# Fitting a nanobody to a multi-ubiquitin domain-containing protein

The nanobody described here covered a mixed surface on its target, a multi-ubiquitin domain-containing protein: a patch of largely hydrophobic strand residues, a loop rich in acidic side chains, and the C-terminal tail of the sequence shown.

Target sequence: MTEKHEHEHEHEHEHEHEHGKKLNHFFVDAKKYETAQTALTGAEIKAIAGVAANYQLFLEEEGDNPDKAIGDGEAVNLAERVKHFFAVPPATFGA

Starting nanobody: DVQLVESGGGLVQPGGSLRLSCAASGYTIGIAAMGWFRQAPGKEREFIGRIQWLDDTTFYAVSEKGRFTISRDNSKNTLYLQMNSLRPEDTAVYYCAAKVAVKRGKYSDYWGQGTLVTVSS

Predicted complex (target, then binder):
């Protein structure tokens, strides 16, 4: 008796699993970044994205909801869904 | 929407002190920074200083020469300006301002209506 599997074994010439680990991804200023971690703090997200530590990180909320400010020590889950961040210079006035 | 209401202005003698308050209401979770400005009669509006909302980092314009201090309360809904050693040249309308995150890395500016400070004998 043979059973038909819904999933097929596929063998590609090359695989794109650079590290052999599951990676979560997120965006900062429309650029894609990856991490093996389930969650990162605001400071860690900025460090991965190469932004200055004094930049303010915001998480884009769904729909018309305003962006959410993310503190440097605030953990953000990255495995639930793909999240989009914006990093802007410290807010200034007159410039 | 954020609403800003200043209070604490009035008449004070030279050398005196005054503390201004700015109450923020509405969508305050999006505040990134708040600051103080002033405008004397016939002059351009002048930046005094600001505070970054998430880490309380302050920045002051050099022109105030250490006489003014910006702070906020524990609820983070009220901004203060402590003014010491007041001079007649400090006579102005004082404005509170906020930079508020709206969407996709953009800010909107919100301003209070101002409170008058008169420094005079």
């Amino acid at each position: 008796m043979t059973e038909k599997h819904e999933h097929e074994h596929e063998h590609e010439h090359e695989h794109e699993h650079e590290h052999g680990k599951k990676l979560n991804h997120f965006f900062v200023d429309a650029k894609k970044y990856e991490t093996a971690q389930t969650a990162l703090t605001g400071a860690e997200i900025k460090a991965i994205a190469g932004v200055a530590a004094n930049y303010q990180l915001f998480l884009e909320e769904e729909g018309d909801n305003p962006d959410k400010a993310i503190g440097d020590g605030e953990a953000v889950n990255l495995a639930e869904r793909v999240k989009h961040f914006f990093a802007v210079p410290p807010a200034t006035f007159g410039a | 929407d954020v609403q800003l209401v200043e209070s604490g202005g009035g008449l004070v003698q030279p050398g005196g002190s005054l503390r201004l308050s700015c109450a923020a209401s509405g969508y305050t979770i999006g505040i990134a920074a708040m600051g103080w400005f002033r405008q004397a009669p016939g002059k351009e509006r002048e930046f005094i200083g600001r505070i970054q909302w998430l880490d309380d980092t302050t920045f002051y314009a050099v022109s105030e020469k250490g006489r003014f201090t910006i702070s906020r309360d524990n609820s983070k809904n009220t901004l203060y300006l402590q003014m010491n050693s007041l001079r007649p040249e400090d006579t102005a309308v004082y404005y509170c301002a906020a930079k508020v995150a709206v969407k996709r890395g953009k800010y909107s500016d919100y301003w209070g209506q101002g409170t008058l400070v008169t420094v005079s004998s």

All structures and binding effects were computed, not measured, and may be mistaken. Each trial changed the best nanobody so far, called the reference, and was compared with it. Numbering runs sequentially along each chain instead of following an antibody scheme. Residues belong to the nanobody unless marked as the target's, and CDR1, CDR2 and CDR3 are its binding loops.

## Trial 1: Tyr27→Ile

Tyr27 in CDR1 rested against target Pro66. With isoleucine there, the design ranked lower. No reliable binding pose emerged, but aromatic rings often stack well on proline, and a branched side chain may have been a poor stand-in.

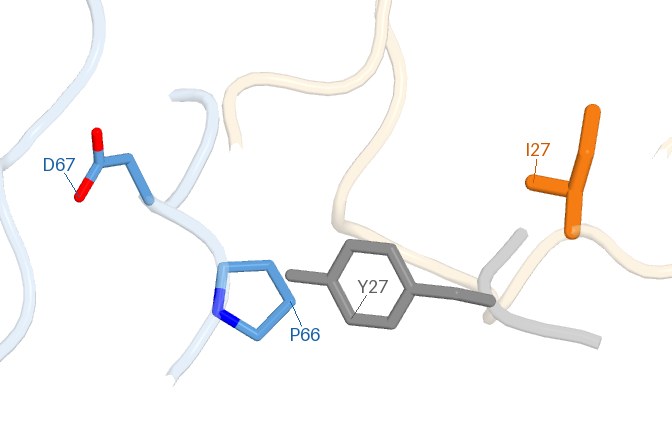
Tyr27→Ile near target Pro66 and Asp67, with the old side chain in gray, the new one in orange and target residues in blue. Dashes in these pictures mark polar contacts in a single prediction; only those that persist from model to model count as bonds in the text.

## Trial 2: Gly35→Asp + Leu54→Phe

Gly35 in CDR1 grazed target Phe93, while Leu54 in CDR2 lay against target Gln56 and Ala69. Predicted binding was reduced, and the pose was uncertain. A charge beside the phenylalanine ring or extra bulk at position 54 could have been responsible.

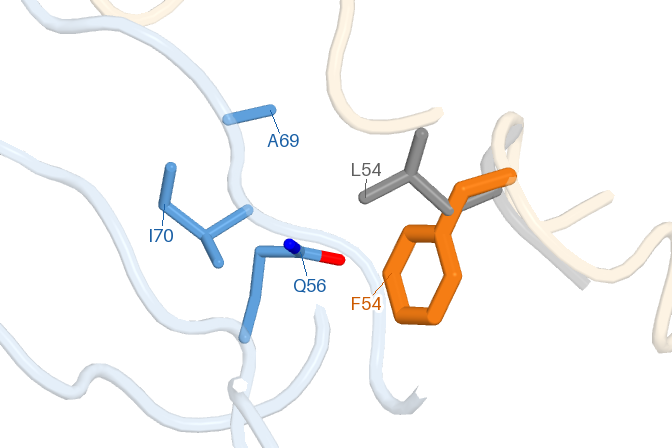
Leu54→Phe, overlaid on the reference pose, with target Gln56, Ala69 and Ile70.

## Trial 3: Lys99→Leu + Val102→Pro

In CDR3, Lys99 touched target Ala91 and Phe93 and hydrogen-bonded to the backbone of target Thr92. Val102 paired backbone to backbone with target Asp67. The substitutions were predicted to destabilize the complex, which could not be modelled confidently. Leucine lacks lysine's amino group and proline has no backbone NH, so either might have cost a hydrogen bond.

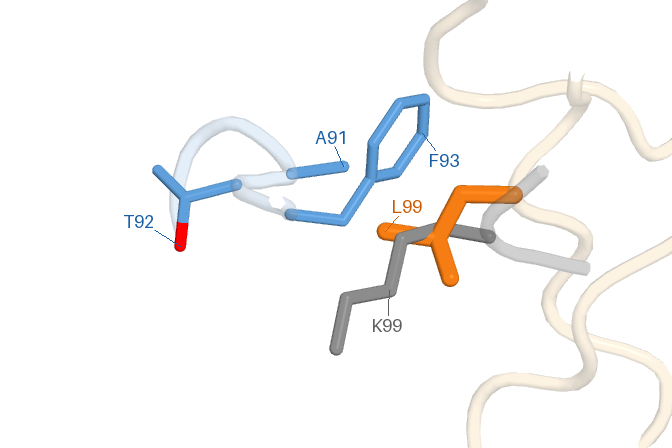
Lys99→Leu beside target Ala91, Thr92 and Phe93.

## Trial 4: Arg104→Tyr

Arg104 in CDR3 formed a salt bridge with target Glu60, leaned on target Phe86 and bonded through its backbone to target Asp67. Predicted binding was essentially unchanged, and the reference kept arginine. Tyrosine packed against the same glutamate and phenylalanine and preserved the backbone bond, suggesting that packing could make up for the missing charge.

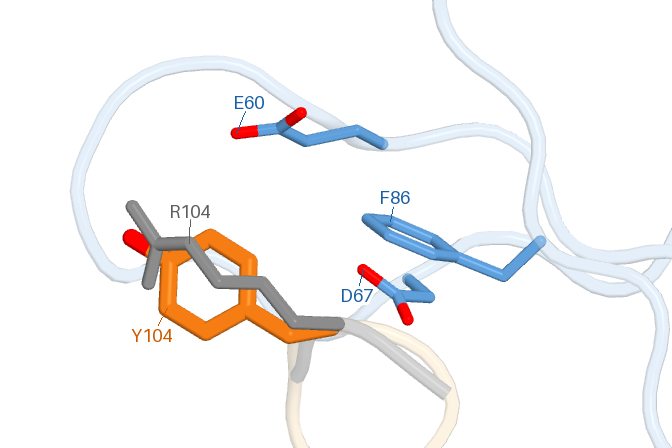
Arg104→Tyr among target Glu60, Asp67 and Phe86.

## Trial 5: Arg50→Pro + Lys99→Ser

Arg50 in CDR2 hydrogen-bonded to the backbone of target Ala91 and lay along target Thr92 and Phe93, the stretch that Lys99 also held. This pair was expected to hurt. No dependable pose was found, though removing both long side chains plausibly left the target's tail unsupported.

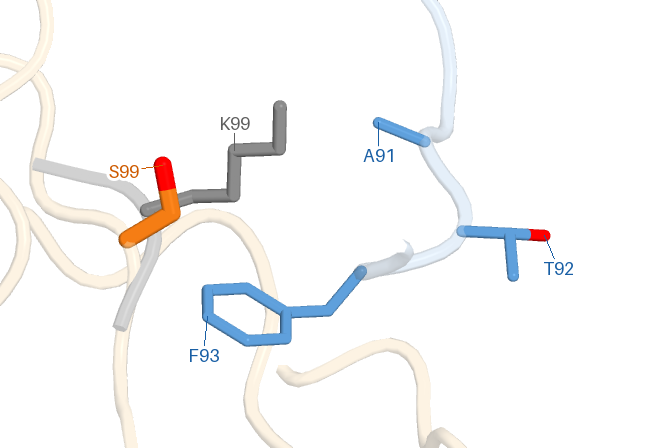
Lys99→Ser with target Ala91, Thr92 and Phe93.

## Trial 6: Ile29→Ser + Gly30→Ser

Neither of these CDR1 residues made steady contact with the target. The double serine variant ranked far higher and became the reference.

Ser29 formed a backbone-to-backbone hydrogen bond with target Ala69, and Ser30 bonded to the backbone of target Asp67. Elsewhere, Tyr27 gained a hydrogen bond to target Asn65, while Gly105 lost its backbone bond to target Asp67. Small polar residues probably let CDR1 settle along the target loop's exposed backbone.

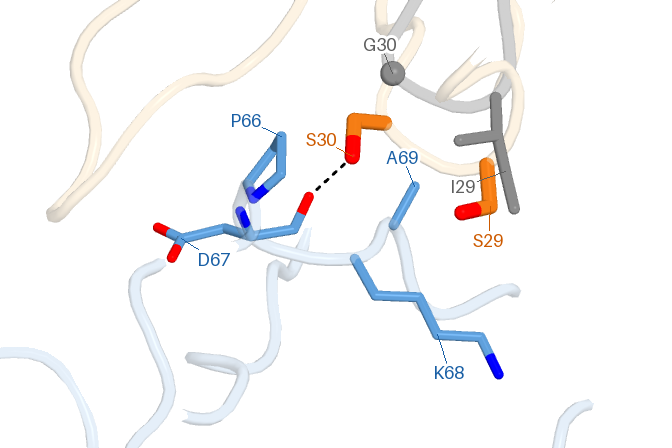
Ile29→Ser + Gly30→Ser alongside target Pro66, Asp67, Lys68 and Ala69.

## Trial 7: Ser30→Gly + Lys99→Gly

Ser30 held the backbone of target Asp67, and Lys99 packed against target Ala91 and Phe93. Predicted binding fell sharply. Gly30 only brushed target Phe58, and Gly99 scarcely reached its former partners. Among other shifts, Ser29 lost its bond to target Ala69. The interface seems to have loosened at the loop and the tail together.

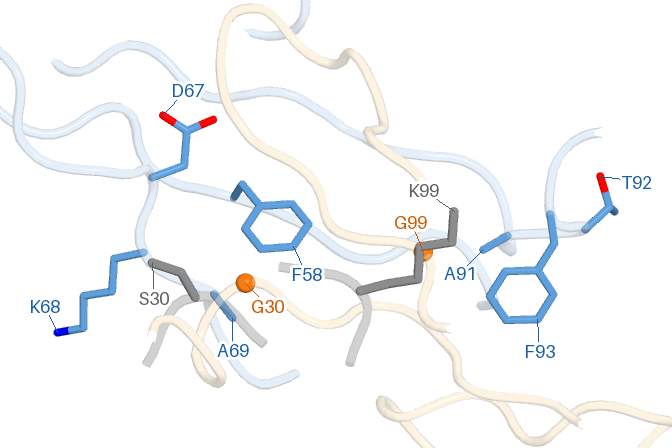
Ser30→Gly + Lys99→Gly with target residues including Phe58, Asp67, Ala91 and Phe93.

## Trial 8: Ser30→Ile + Leu54→Lys

Ser30 bonded to the backbone of target Asp67, while Leu54 now sat against target Asn54 and Gln56. The variant ranked far lower and had no trustworthy pose. Isoleucine cannot supply serine's hydroxyl, and lysine puts a charge at a packing site, so either could have contributed.

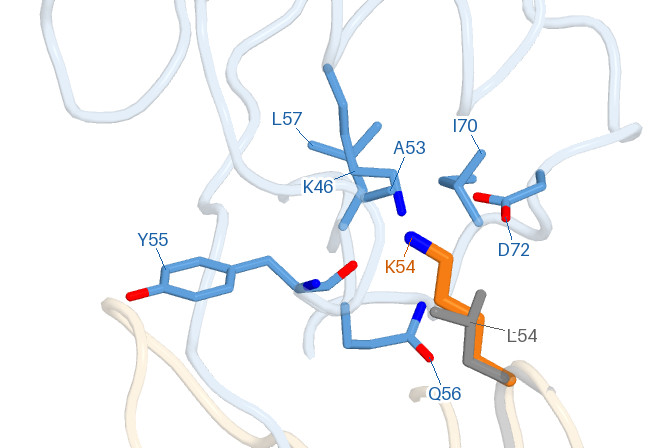
Leu54→Lys, overlaid on the reference pose, near target Lys46, Tyr55, Gln56 and Asp72.

## Trial 9: Gly105→Arg

Gly105 in CDR3 made only glancing contact with target Asp67, Phe86 and Val88. Arginine was predicted to destabilize the complex greatly. It gained a salt bridge to target Asp29 and packed against target Phe86, but Arg104 lost its own contact with that ring, and Tyr27 its bond to target Asn65. The added bulk may have displaced more useful interactions than it supplied.

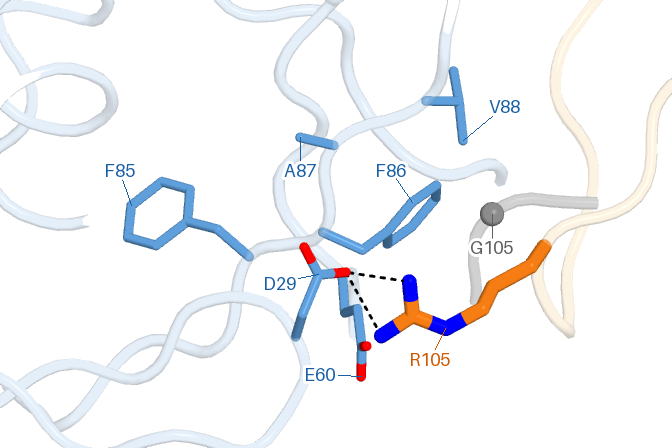
Gly105→Arg near target Asp29, Glu60, Phe86 and Val88.

## Trial 10: Ser30→Gly

Ser30, hydrogen-bonded to the backbone of target Asp67, was changed alone this time. Predicted binding was reduced. Glycine merely skimmed target Phe58 and Asp67, and Tyr27 lost its bond to target Asn65. This supported a role for the serine hydroxyl, and the steeper fall in trial 7 implied that Lys99 mattered too.

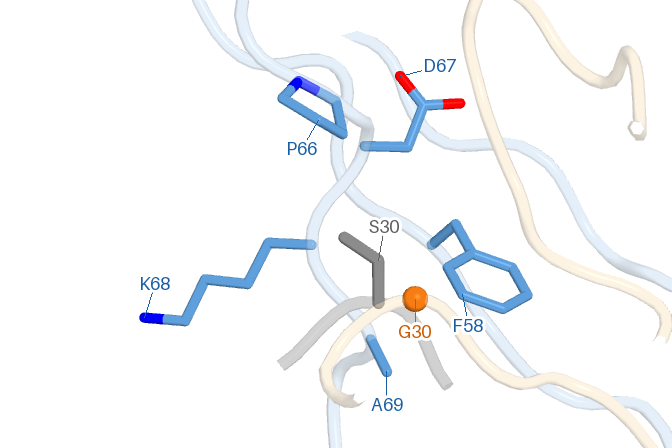
Ser30→Gly with target Phe58 and the stretch from Pro66 to Ala69.

## Trial 11: Ser29→Lys + Gly105→Lys

Ser29 paired with the backbone of target Ala69, and Gly105 sat lightly against target Asp67, Phe86 and Val88. Together the lysines were expected to hurt. Lys29 kept the backbone bond and Lys105 reached target Phe86, but Tyr27, Val102 and Lys103 lost hydrogen bonds to target Asn65, Asp67 and Gly63, respectively. Making room for long side chains probably disturbed the fit along the acidic loop.

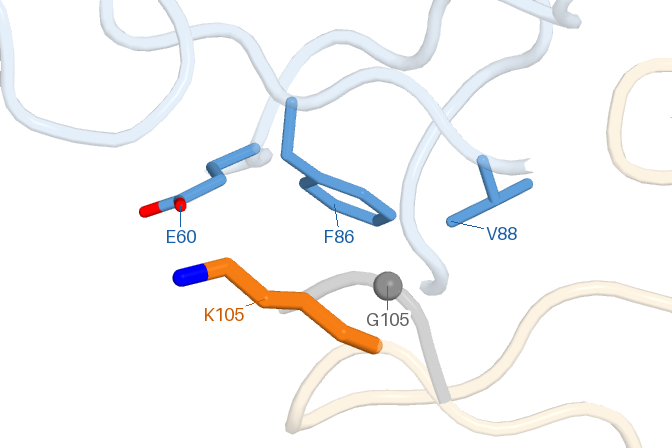
Gly105→Lys beside target Glu60, Phe86 and Val88.

## Trial 12: Gly35→Ser

Gly35 lay just within reach of target Phe93. The serine variant ranked lower. Ser35 packed against that ring, while Tyr107 lost contact with target Ala91. Glycine may leave room that the target's phenylalanine needs to seat well.

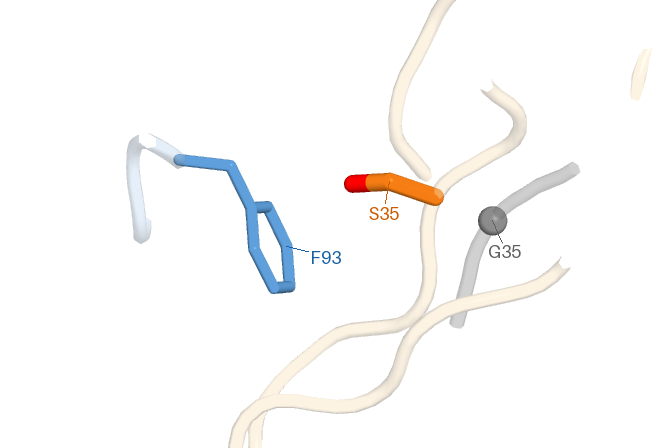
Gly35→Ser next to target Phe93.

## Trial 13: Gln52→Ile + Arg104→Ile

Gln52 in CDR2 touched target Pro90 and bonded to the backbone of target Ala91, while Arg104 engaged target Glu60, Asp67 and Phe86. Predicted binding was greatly reduced, with no convincing pose. Isoleucine cannot reproduce glutamine's side-chain hydrogen bond and may be too short at position 104, but these effects could not be separated.

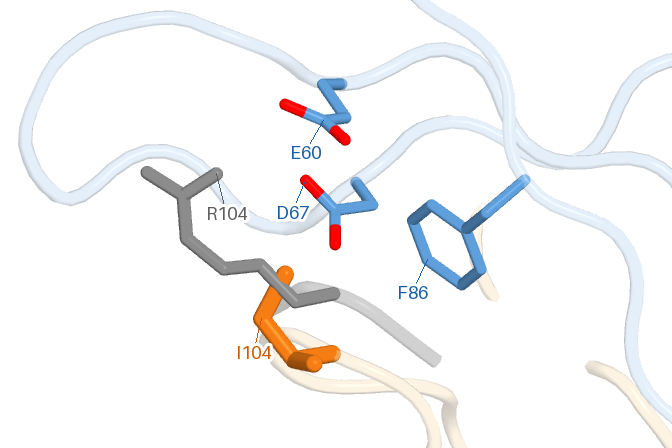
Arg104→Ile among target Glu60, Asp67 and Phe86.

## Trial 14: Ala32→Leu

Ala32 in CDR1 hardly reached target Phe58 and Ala91. Leucine was predicted to stabilize the complex and was carried forward.

Leu32 nestled against target Gln56, Phe58, Val88 and Ala91, apparently filling spare space over a largely hydrophobic patch. Other contacts shifted too: Phe37 and Phe59 reached target Gly94 and Ala95, respectively, while the losses included Tyr107's contact with target Phe58 and Tyr27's bond to target Asn65.

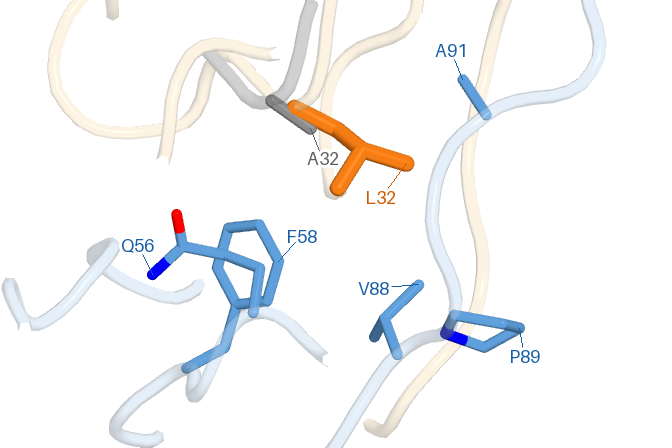
Ala32→Leu with target Gln56, Phe58, Val88, Pro89 and Ala91.

## Trial 15: Arg104→Gly

Arg104 packed against target Glu60 and Phe86, retaining its salt bridge and its backbone bond to target Asp67. With glycine, the design ranked far lower and could not be placed confidently. Since tyrosine had been tolerated, lost packing or added flexibility seemed a likelier cause than lost charge alone.

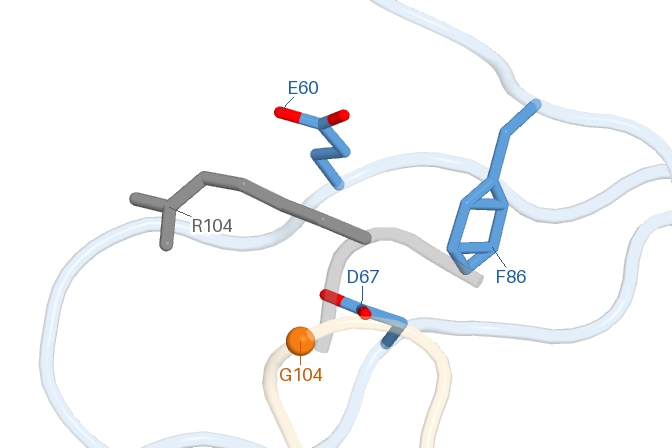
Arg104→Gly near target Glu60, Asp67 and Phe86.

## Trial 16: Ser29→Phe

Ser29 met target Ala69 through a backbone-to-backbone hydrogen bond. Phenylalanine was expected to hurt badly. The bond survived, and the only contact lost was Arg104's packing against target Glu60. The contacts did not explain so large a drop, although this position may simply suit a small residue.

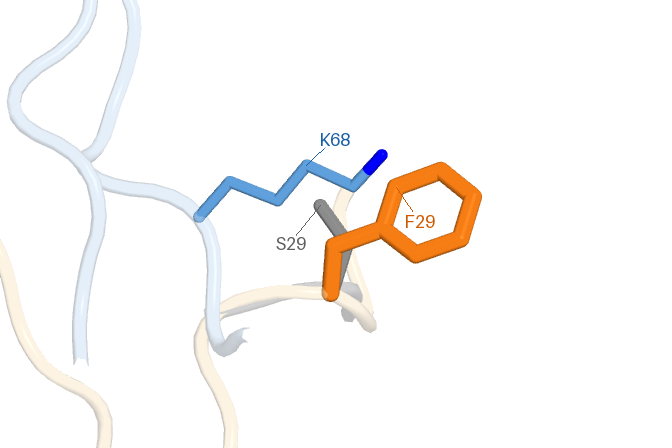
Ser29→Phe beside target Lys68.

## Trial 17: Tyr107→Leu

Tyr107 in CDR3 now rested only on target Val88. Predicted binding improved, making this variant the reference. Leu107 kept that contact, and Gly105 regained its backbone bond to target Asp67, although Lys99 lost contact with target Ala91 and Lys103 lost a salt bridge to target Asp67. A smaller hydrophobic side chain may have let CDR3 settle more comfortably.

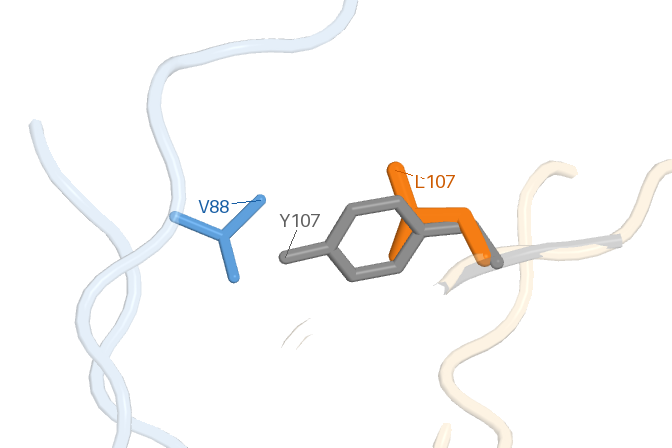
Tyr107→Leu next to target Val88.

## Trial 18: Arg104→Gly

With Leu107 in place, Arg104 still engaged target Glu60, Asp67 and Phe86. Glycine was again predicted to destabilize the complex severely. It kept only a faint contact with target Asp67. New packing by Lys99 on target Ala91 and Lys103 on target Asn65 apparently could not replace the large side chain.

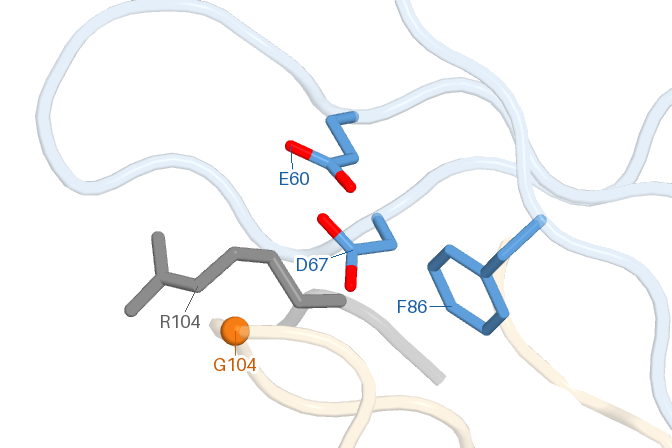
Arg104→Gly with target Glu60, Asp67 and Phe86.

## What this target wants from a binder

The best design came from trial 17. It carried Ile29→Ser + Gly30→Ser + Ala32→Leu + Tyr107→Leu, ranked far higher than the start and had a confidently predicted interface.

Final nanobody: DVQLVESGGGLVQPGGSLRLSCAASGYTSSILAMGWFRQAPGKEREFIGRIQWLDDTTFYAVSEKGRFTISRDNSKNTLYLQMNSLRPEDTAVYYCAAKVAVKRGKLSDYWGQGTLVTVSS

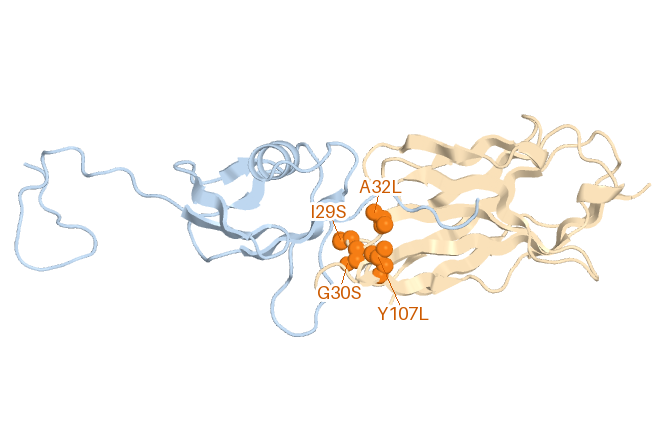
The whole final complex, with the target in pale blue, the nanobody in pale orange and side chains that differ from the start as orange spheres.

Along the target's acidic loop, the predictions favored hydrogen bonds involving the backbone. Small polar serines suited positions 29 and 30, while Val102 through Gly105 held the same loop from CDR3. Position 27 preferred tyrosine to isoleucine against target Pro66. Position 104 called for a large side chain spanning target Glu60 and Phe86, with arginine and tyrosine ranking alike.

Over the strands, the predictions favored medium-sized hydrophobic residues: Leu32 against target Phe58 and Leu107 against target Val88. At the tail, they favored keeping the long Lys99 against target Phe93. Arg50 and Gln52 supplied hydrogen bonds there, and Phe37, Phe47 and Phe59 supplied packing, though none of these was tested alone.

The changes to avoid, by these predictions, were stripping the side chain from position 30 or 104, placing bulk at 29, and filling in the glycines at 35 and 105. Replacements for those glycines could gain contacts, even a salt bridge, and still rank lower, so a new contact has to be weighed against what it disturbs.